The starting design was an 84-residue minibinder that sat with its third strand paired against a strand of its target, the DUF559 domain-containing protein from Rothia aerolata. All structures and binding effects described here were computed rather than measured, and they may be mistaken.

Target sequence: METALRLMLEDAGVQGISCNIPIFDDFGYLLFQPDLALQELKISIQYEGIHHGERDQIRRDVRRARAVKEAGWVEIRIFRDDFYEKVFYQGDFVPRALALVLEVIAERRAFLGLKQAV

Starting binder sequence: GPDVDYNDPESLKRRFFELMKKEYQRYIRGIEFRQKKDGTWVVDVDYSDKDGELHEERFYAKASDIEAMLPRLAEELEERIEGR

Predicted structure:
């Protein structure tokens, strides 16, 4: 799933994808380690498997989301169905996983004052 | 242009068939437009391809995209019917 998501993004022209890199705070402590990252834009992409409902996992998810936000990152959580559900995006049907990432990239570039990649 | 009510599922269905080339319309076994509470349109399509295989597909579009989506949906299904 992680490899499939990375290849999908690369085929769509997304550049600067890093895999499984650790993200540290200013003091050298590990904050989080996303499945995929777009470091220039501070976008964290996490593939979520089917393991919901466990209390400890819910708490770990909340702590990770807080750490991501406190570091100035935006987290995208991609679920299995996002690979198969087709959404109309920019004039064509694409997997929801792709549309979600591209939408956040555009929003993030606008937020950071960067020009859109066209 | 035609009076299409882009908030009415039956108007969307009629417009879809108007946009689809007539040679492909017979392959559409069923199509249903439903709008979620957040405004997202969900389109369920049952169709056969030219090899005779049956398919069920679900498509999504934001409410603001519904008019632009219809011609692309027709083209997408025409391609799928051809096996592309």
């Amino acid at each position: 799933m992680e490899t499939a998501l990375r290849l999908m993004l690369e085929d769509a022209g997304v550049q600067g994808i890093s895999c499984n890199i650790p993200i540290f705070d200013d003091f050298g402590y590990l904050l989080f380690q996303p499945d995929l990252a777009l470091q220039e834009l501070k976008i964290s992409i996490q593939y979520e498997g089917i393991h919901h409902g466990e209390r400890d996992q819910i708490r770990r998810d909340v702590r990770r989301a807080r750490a991501v936000k406190e570091a100035g990152w935006v987290e995208i959580r991609i679920f299995r169905d996002d690979f198969y559900e087709k959404v109309f995006y920019q004039g064509d049907f694409v997997p929801r996983a792709l549309a979600l990432v591209l939408e956040v990239i555009a929003e993030r570039r606008a937020f950071l004052g960067l020009k859109q990649a066209v | 242009g035609p009076d299409v009510d882009y908030n009415d599922p039956e108007s969307l269905k009629r417009r879809f068939f108007e946009l689809m080339k007539k040679e492909y319309q017979r392959y559409i076994r069923g199509i249903e437009f439903r709008q979620k509470k957040d405004g997202t349109w969900v389109v369920d399509v049952d169709y056969s391809d030219k090899d005779g295989e049956l398919h069920e597909e679900r498509f999504y579009a934001k409410a603001s995209d519904i008019e632009a989506m219809l011609p692309r949906l027709a083209e997408e299904l025409e391609e799928r019917i051809e096996g592309r």

The backbone of binder Y60 hydrogen-bonded to those of target K86 and F88. Binder F59 and the third helix covered the target's aromatic F88 and F93, while binder K62 and R72 formed salt bridges with target E103 and D92, respectively. Each step mutated the baseline, the best design up to that point.

The first step changed M to F at position 69, in the third helix, where methionine touched target F88 and F93. This binder was predicted to fall far short of the baseline in binding and was discarded. It could not be placed reliably on the target, perhaps because a rigid ring needed more room than the site offered.

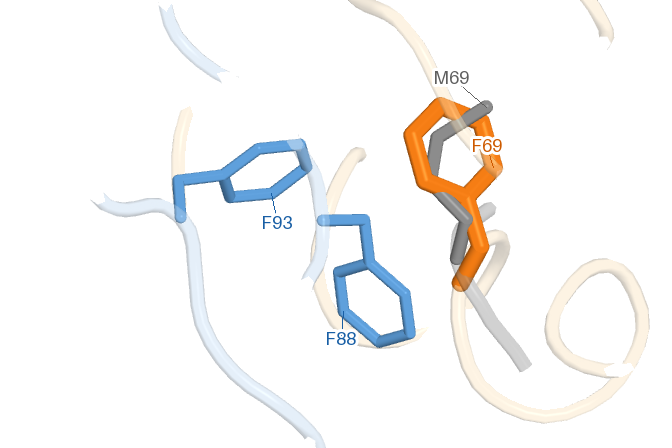
M to F at position 69, with the old side chain gray, the new one orange, and target F88 and F93 blue. Here and below, any dashes link polar atoms that lie close in one sampled model; the text counts only contacts that most of the models share.

The second step combined R to M at position 58, a strand residue that grazed target K86, with L to M at position 73, a helix residue resting on target F93. Per the model, the pair probably lowered affinity sharply, and neither was kept. No dependable bound arrangement emerged, and the loss could not be assigned to either mutation alone.

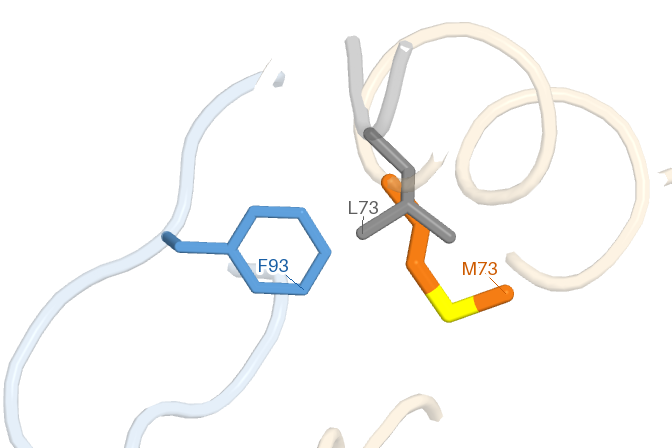
L to M at position 73, beside target F93.

Next came E to F at position 76, in the third helix, where glutamate lay against target F93 and near the negatively charged target D92. The variant's predicted affinity increased, and it became the baseline. The new ring still touched F93, so the likely benefits were relief of charge repulsion and a better partner for an aromatic surface.

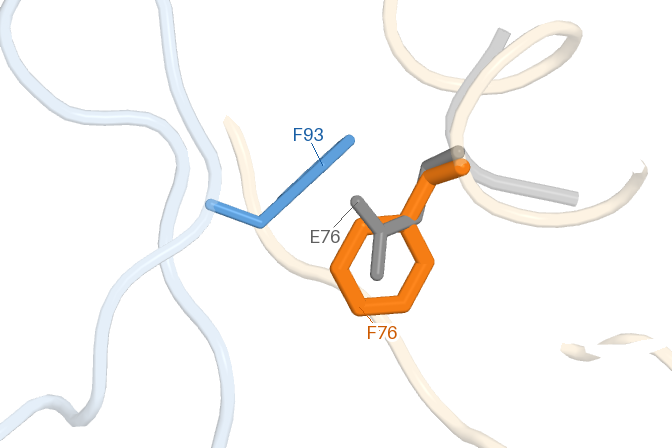
E to F at position 76, beside target F93.

The fourth step changed F to M at position 59, a third-strand residue contacting target F93. This binder was predicted to roughly match the baseline in binding, and F59 stayed. Methionine preserved the contact, suggesting that another sizeable hydrophobic side chain could do the ring's job.

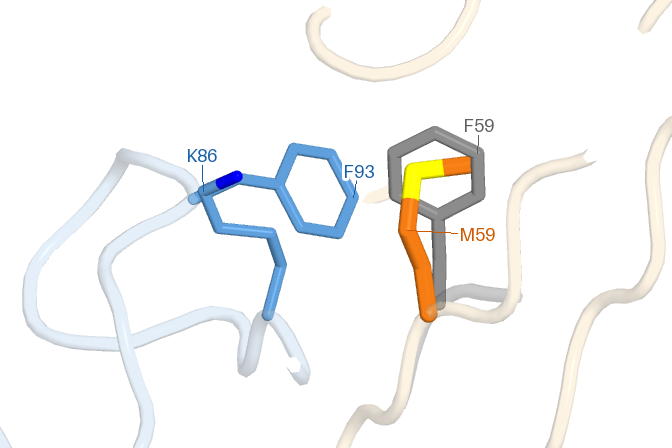
F to M at position 59, with target K86 and F93.

The fifth step paired S to A at position 48, in the second strand, with E to P at position 56, in the third. Neither original residue touched the target consistently. Per the model, the pair probably boosted affinity, and both were carried forward. The new residues made no lasting contact either, so the contacts did not explain the gain, and neither mutation could be credited alone.

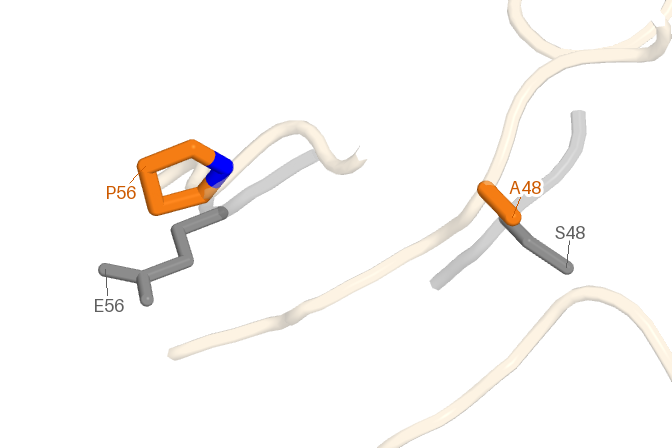
S to A at position 48 and E to P at position 56, with no target residue near enough to draw.

The sixth step changed M to G at position 69, removing the side chain that met target F88 and F93. Predicted affinity was about the same, and methionine was retained. Glycine only brushed those rings, but binder E57 gained a salt bridge with target K86, while binder R58 met target E85 and formed a backbone hydrogen bond with K86. These strand contacts may have offset the lost packing.

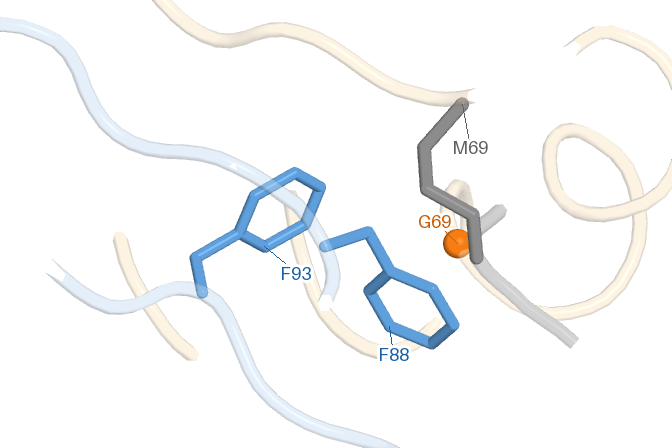
M to G at position 69, with target F88 and F93.

The seventh step changed M to Y at position 69, again facing target F88 and F93. This binder was predicted to bind far more weakly than the baseline and was set aside. Its placement was uncertain. As with phenylalanine, crowding was a plausible cause, since the site had tolerated losing its side chain.

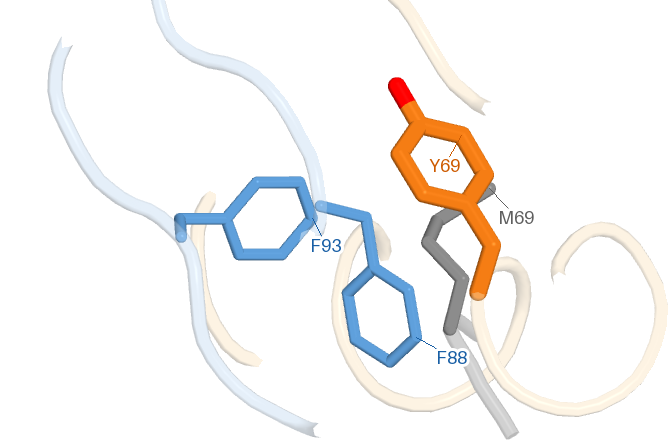
M to Y at position 69, with target F88 and F93.

The eighth step changed E to Q at position 57, in the third strand, where glutamate made only glancing contact with target K86. Per the model, this probably raised affinity, and it entered the baseline. Glutamine hydrogen-bonded to the backbone of target Y84. Binder R58 gained contact with target E85 and a backbone hydrogen bond with K86, and binder Y60 gained a hydrogen bond to E85. An amide can donate a hydrogen bond where a carboxylate cannot, which may have secured a longer stretch of strand pairing.

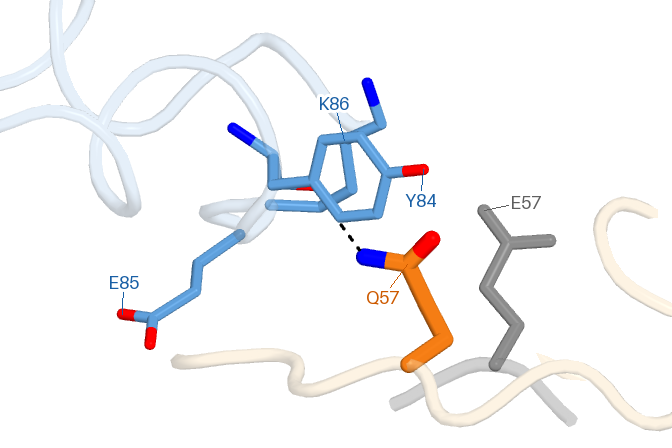
E to Q at position 57, with target Y84, E85 and K86.

The ninth step combined Q to M at position 57 with R to D at position 72. The glutamine had bonded to target Y84, while the arginine, in the third helix, lay across target F88, D92 and F93 and formed a salt bridge with D92. Predicted affinity dropped steeply, and the pair was rejected. No trustworthy complex was obtained. Losing the amide's hydrogen bond, placing a negative charge near D92, or both could have been responsible.

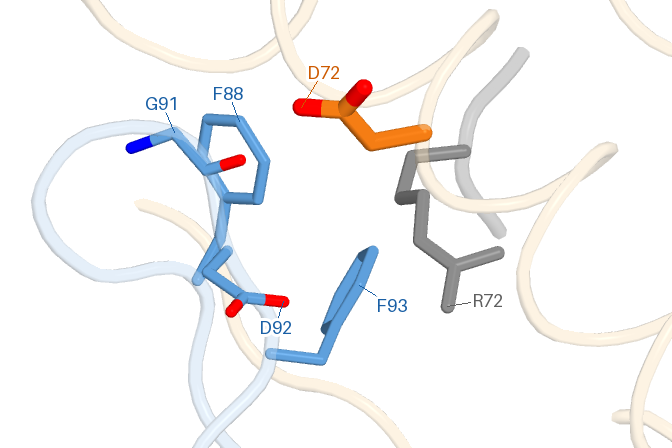
R to D at position 72, with target F88, G91, D92 and F93.

The tenth step changed N to T at position 7, a loop residue without sustained target contact. This binder was expected to bind about as well as the baseline and was not adopted. Threonine likewise stayed out of the interface, which probably accounted for the result.

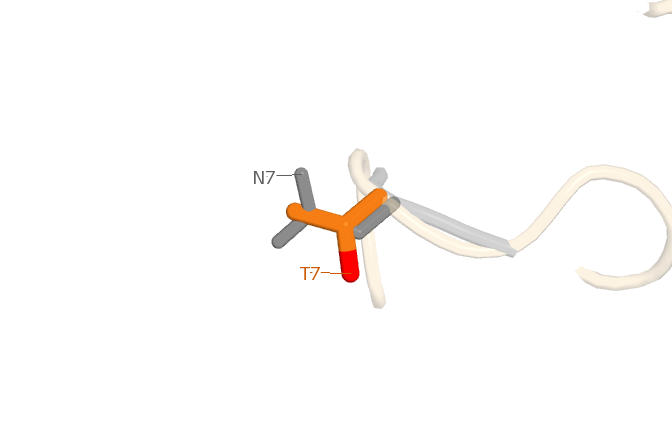
N to T at position 7, with no target residue within drawing range.

The eleventh step changed F to Q at position 59 and Y to D at position 60. In the baseline's third strand, F59 touched target K86 and F93. Besides its backbone pairing, binder Y60 rested against target E85, V87 and R96 and hydrogen-bonded to E85. Per the model, the pair probably weakened binding greatly, and both aromatics stayed. The variant had no reliable placement, suggesting that smaller polar side chains could not replace the packing, although the two effects were not separated.

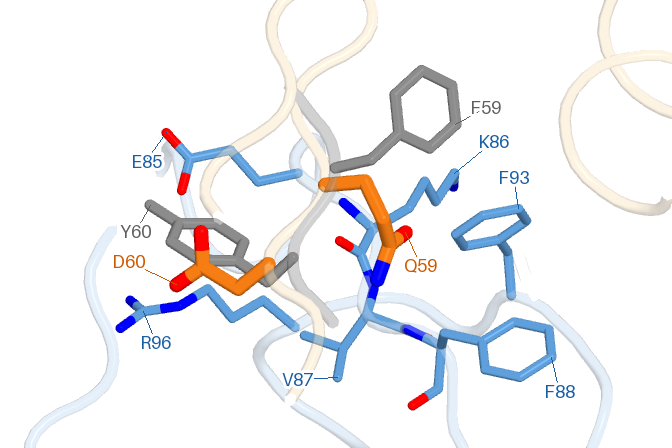
F to Q at position 59 and Y to D at position 60, overlaid on the earlier design's pose, with target E85, K86, V87, F88, F93 and R96.

The twelfth step changed M to R at position 69, where methionine still met target F88 and F93. The variant's computed affinity decreased greatly, and it was dropped. No convincing binding mode was found. A long, charged side chain probably suited this confined, hydrophobic site poorly.

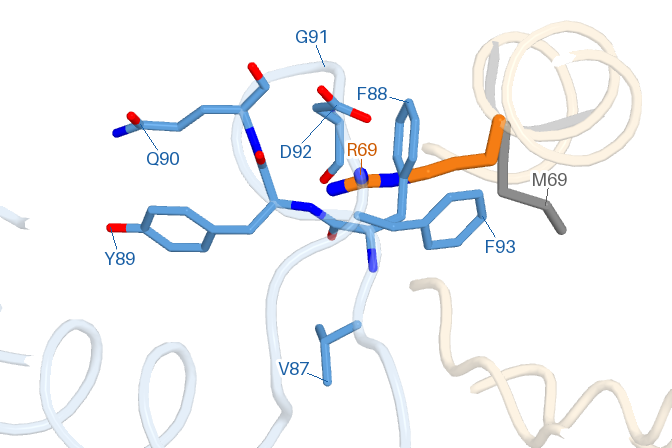
M to R at position 69, overlaid on the earlier design's pose, with target V87 through F93.

The thirteenth step changed D to W at position 65, a third-helix residue touching target F88. This binder was predicted to be about level with the baseline in binding, so aspartate remained. Tryptophan also touched F88, suggesting that the position had room for bulk but gained little from it.

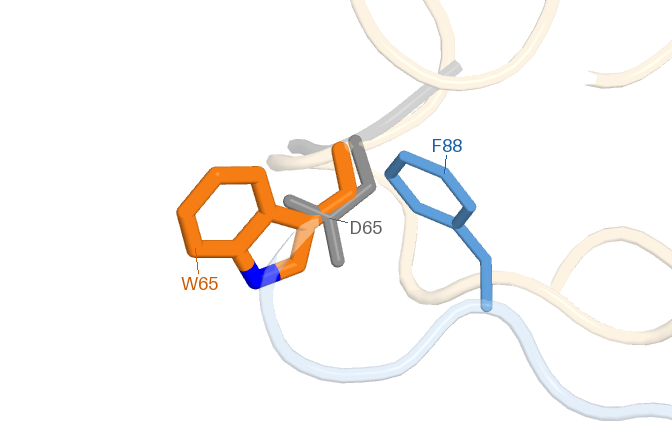
D to W at position 65, beside target F88.

The fourteenth step changed Q to F at position 57, replacing the amide bonded to the backbone of target Y84. Per the model, this probably lowered affinity, and glutamine was kept. Phenylalanine leaned on target K86 instead, a contact that apparently did not repay the lost hydrogen bond.

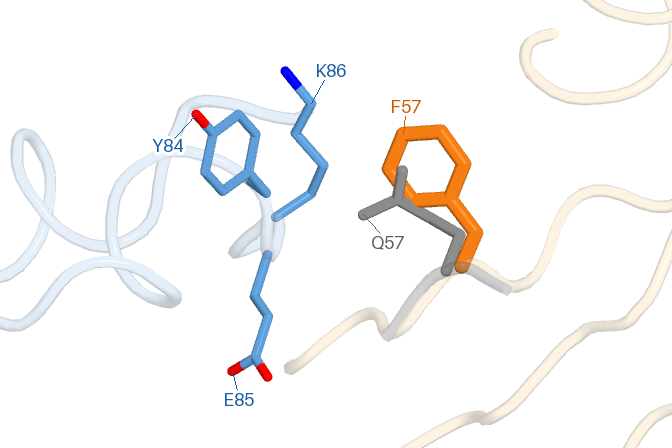
Q to F at position 57, with target Y84, E85 and K86.

The fifteenth step paired K to R at position 21, in a loop, with K to E at position 22, in the second helix. Neither lysine regularly reached the target. Predicted affinity was essentially maintained, and the baseline stood. The replacements also lacked persistent contacts, probably explaining why even a charge reversal was tolerated.

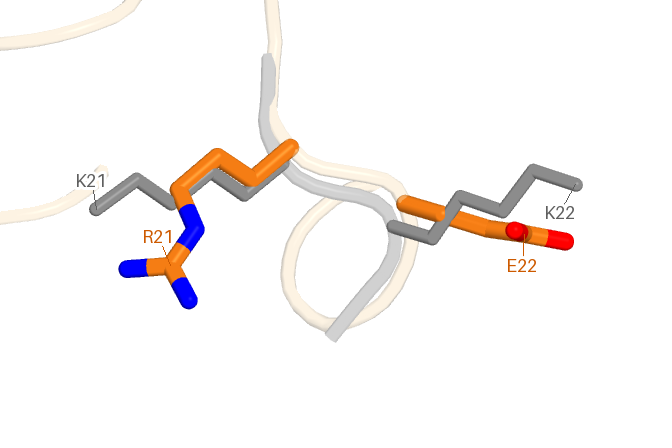
K to R at position 21 and K to E at position 22, with no target residue close enough to show.

The sixteenth step changed L to R at position 73, where leucine sat against target F93. This binder was predicted to underperform the baseline in binding by a wide margin and was discarded. It could not be positioned with confidence, plausibly because burying a charge in place of a hydrophobic contact was costly.

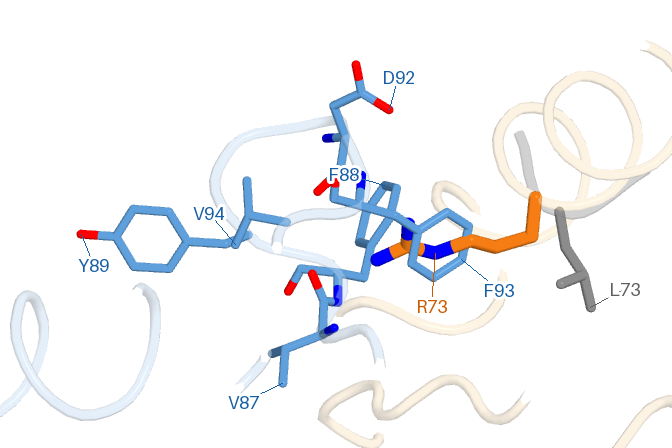
L to R at position 73, overlaid on the earlier design's pose, with target residues including F88, D92 and F93.

The seventeenth step combined D to E at position 65 with F to I at position 76. The aspartate had touched target F88, and the phenylalanine target K86 and F93. Per the model, the pair probably cut affinity severely, and it was rejected. Binder E65 still met F88, but binder I76 reached only F93. Binder Q57 lost its bond to target Y84, and binder R58 lost its hold on target E85 and K86. The ring at position 76 may have supported the strand pairing through K86, though a contribution from position 65 could not be excluded.

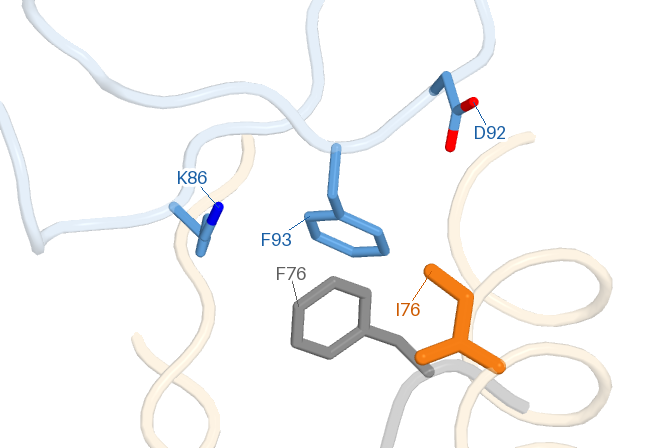
F to I at position 76, with target K86, D92 and F93.

The best design overall was the baseline established in the eighth step, with predicted binding far better than that of the start. It carried S to A at position 48, E to P at position 56, E to Q at position 57 and E to F at position 76.

Final binder sequence: GPDVDYNDPESLKRRFFELMKKEYQRYIRGIEFRQKKDGTWVVDVDYADKDGELHPQRFYAKASDIEAMLPRLAEFLEERIEGR

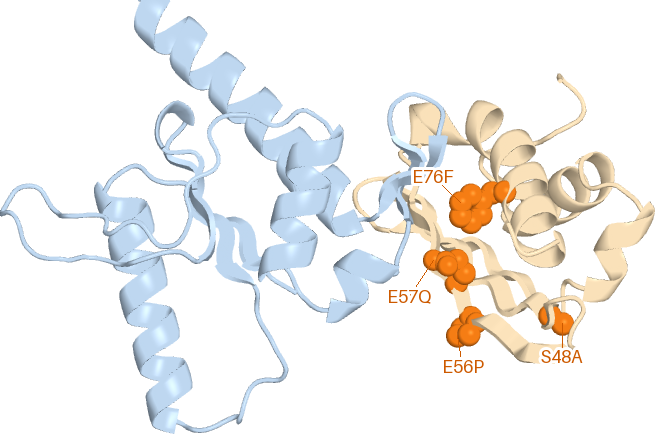
The final complex, with the target pale blue, the binder pale orange, and the side chains that differ from the start as orange spheres.

The predictions favored a binder that paired a strand with the target's Y84 to F88 segment and covered its F88 and F93 with a helix. Along the binder strand, this meant hydrogen-bonding glutamine at 57, backbone pairing at 58 and 60, a hydrophobic phenylalanine or methionine at 59, and the retained tyrosine at 60. Along the helix, it meant flexible methionine at 69, arginine at 72 opposite target D92, leucine at 73 and phenylalanine at 76. Alanine at 48 and proline at 56 were favored together, for reasons the contacts did not reveal. The predictions disfavored aromatic rings at 57 and 69, arginine at 69 and 73, and glutamate at 57 and 76. On the less direct evidence of paired mutations, they also argued against aspartate at 72, isoleucine at 76 and smaller polar residues at 59 and 60.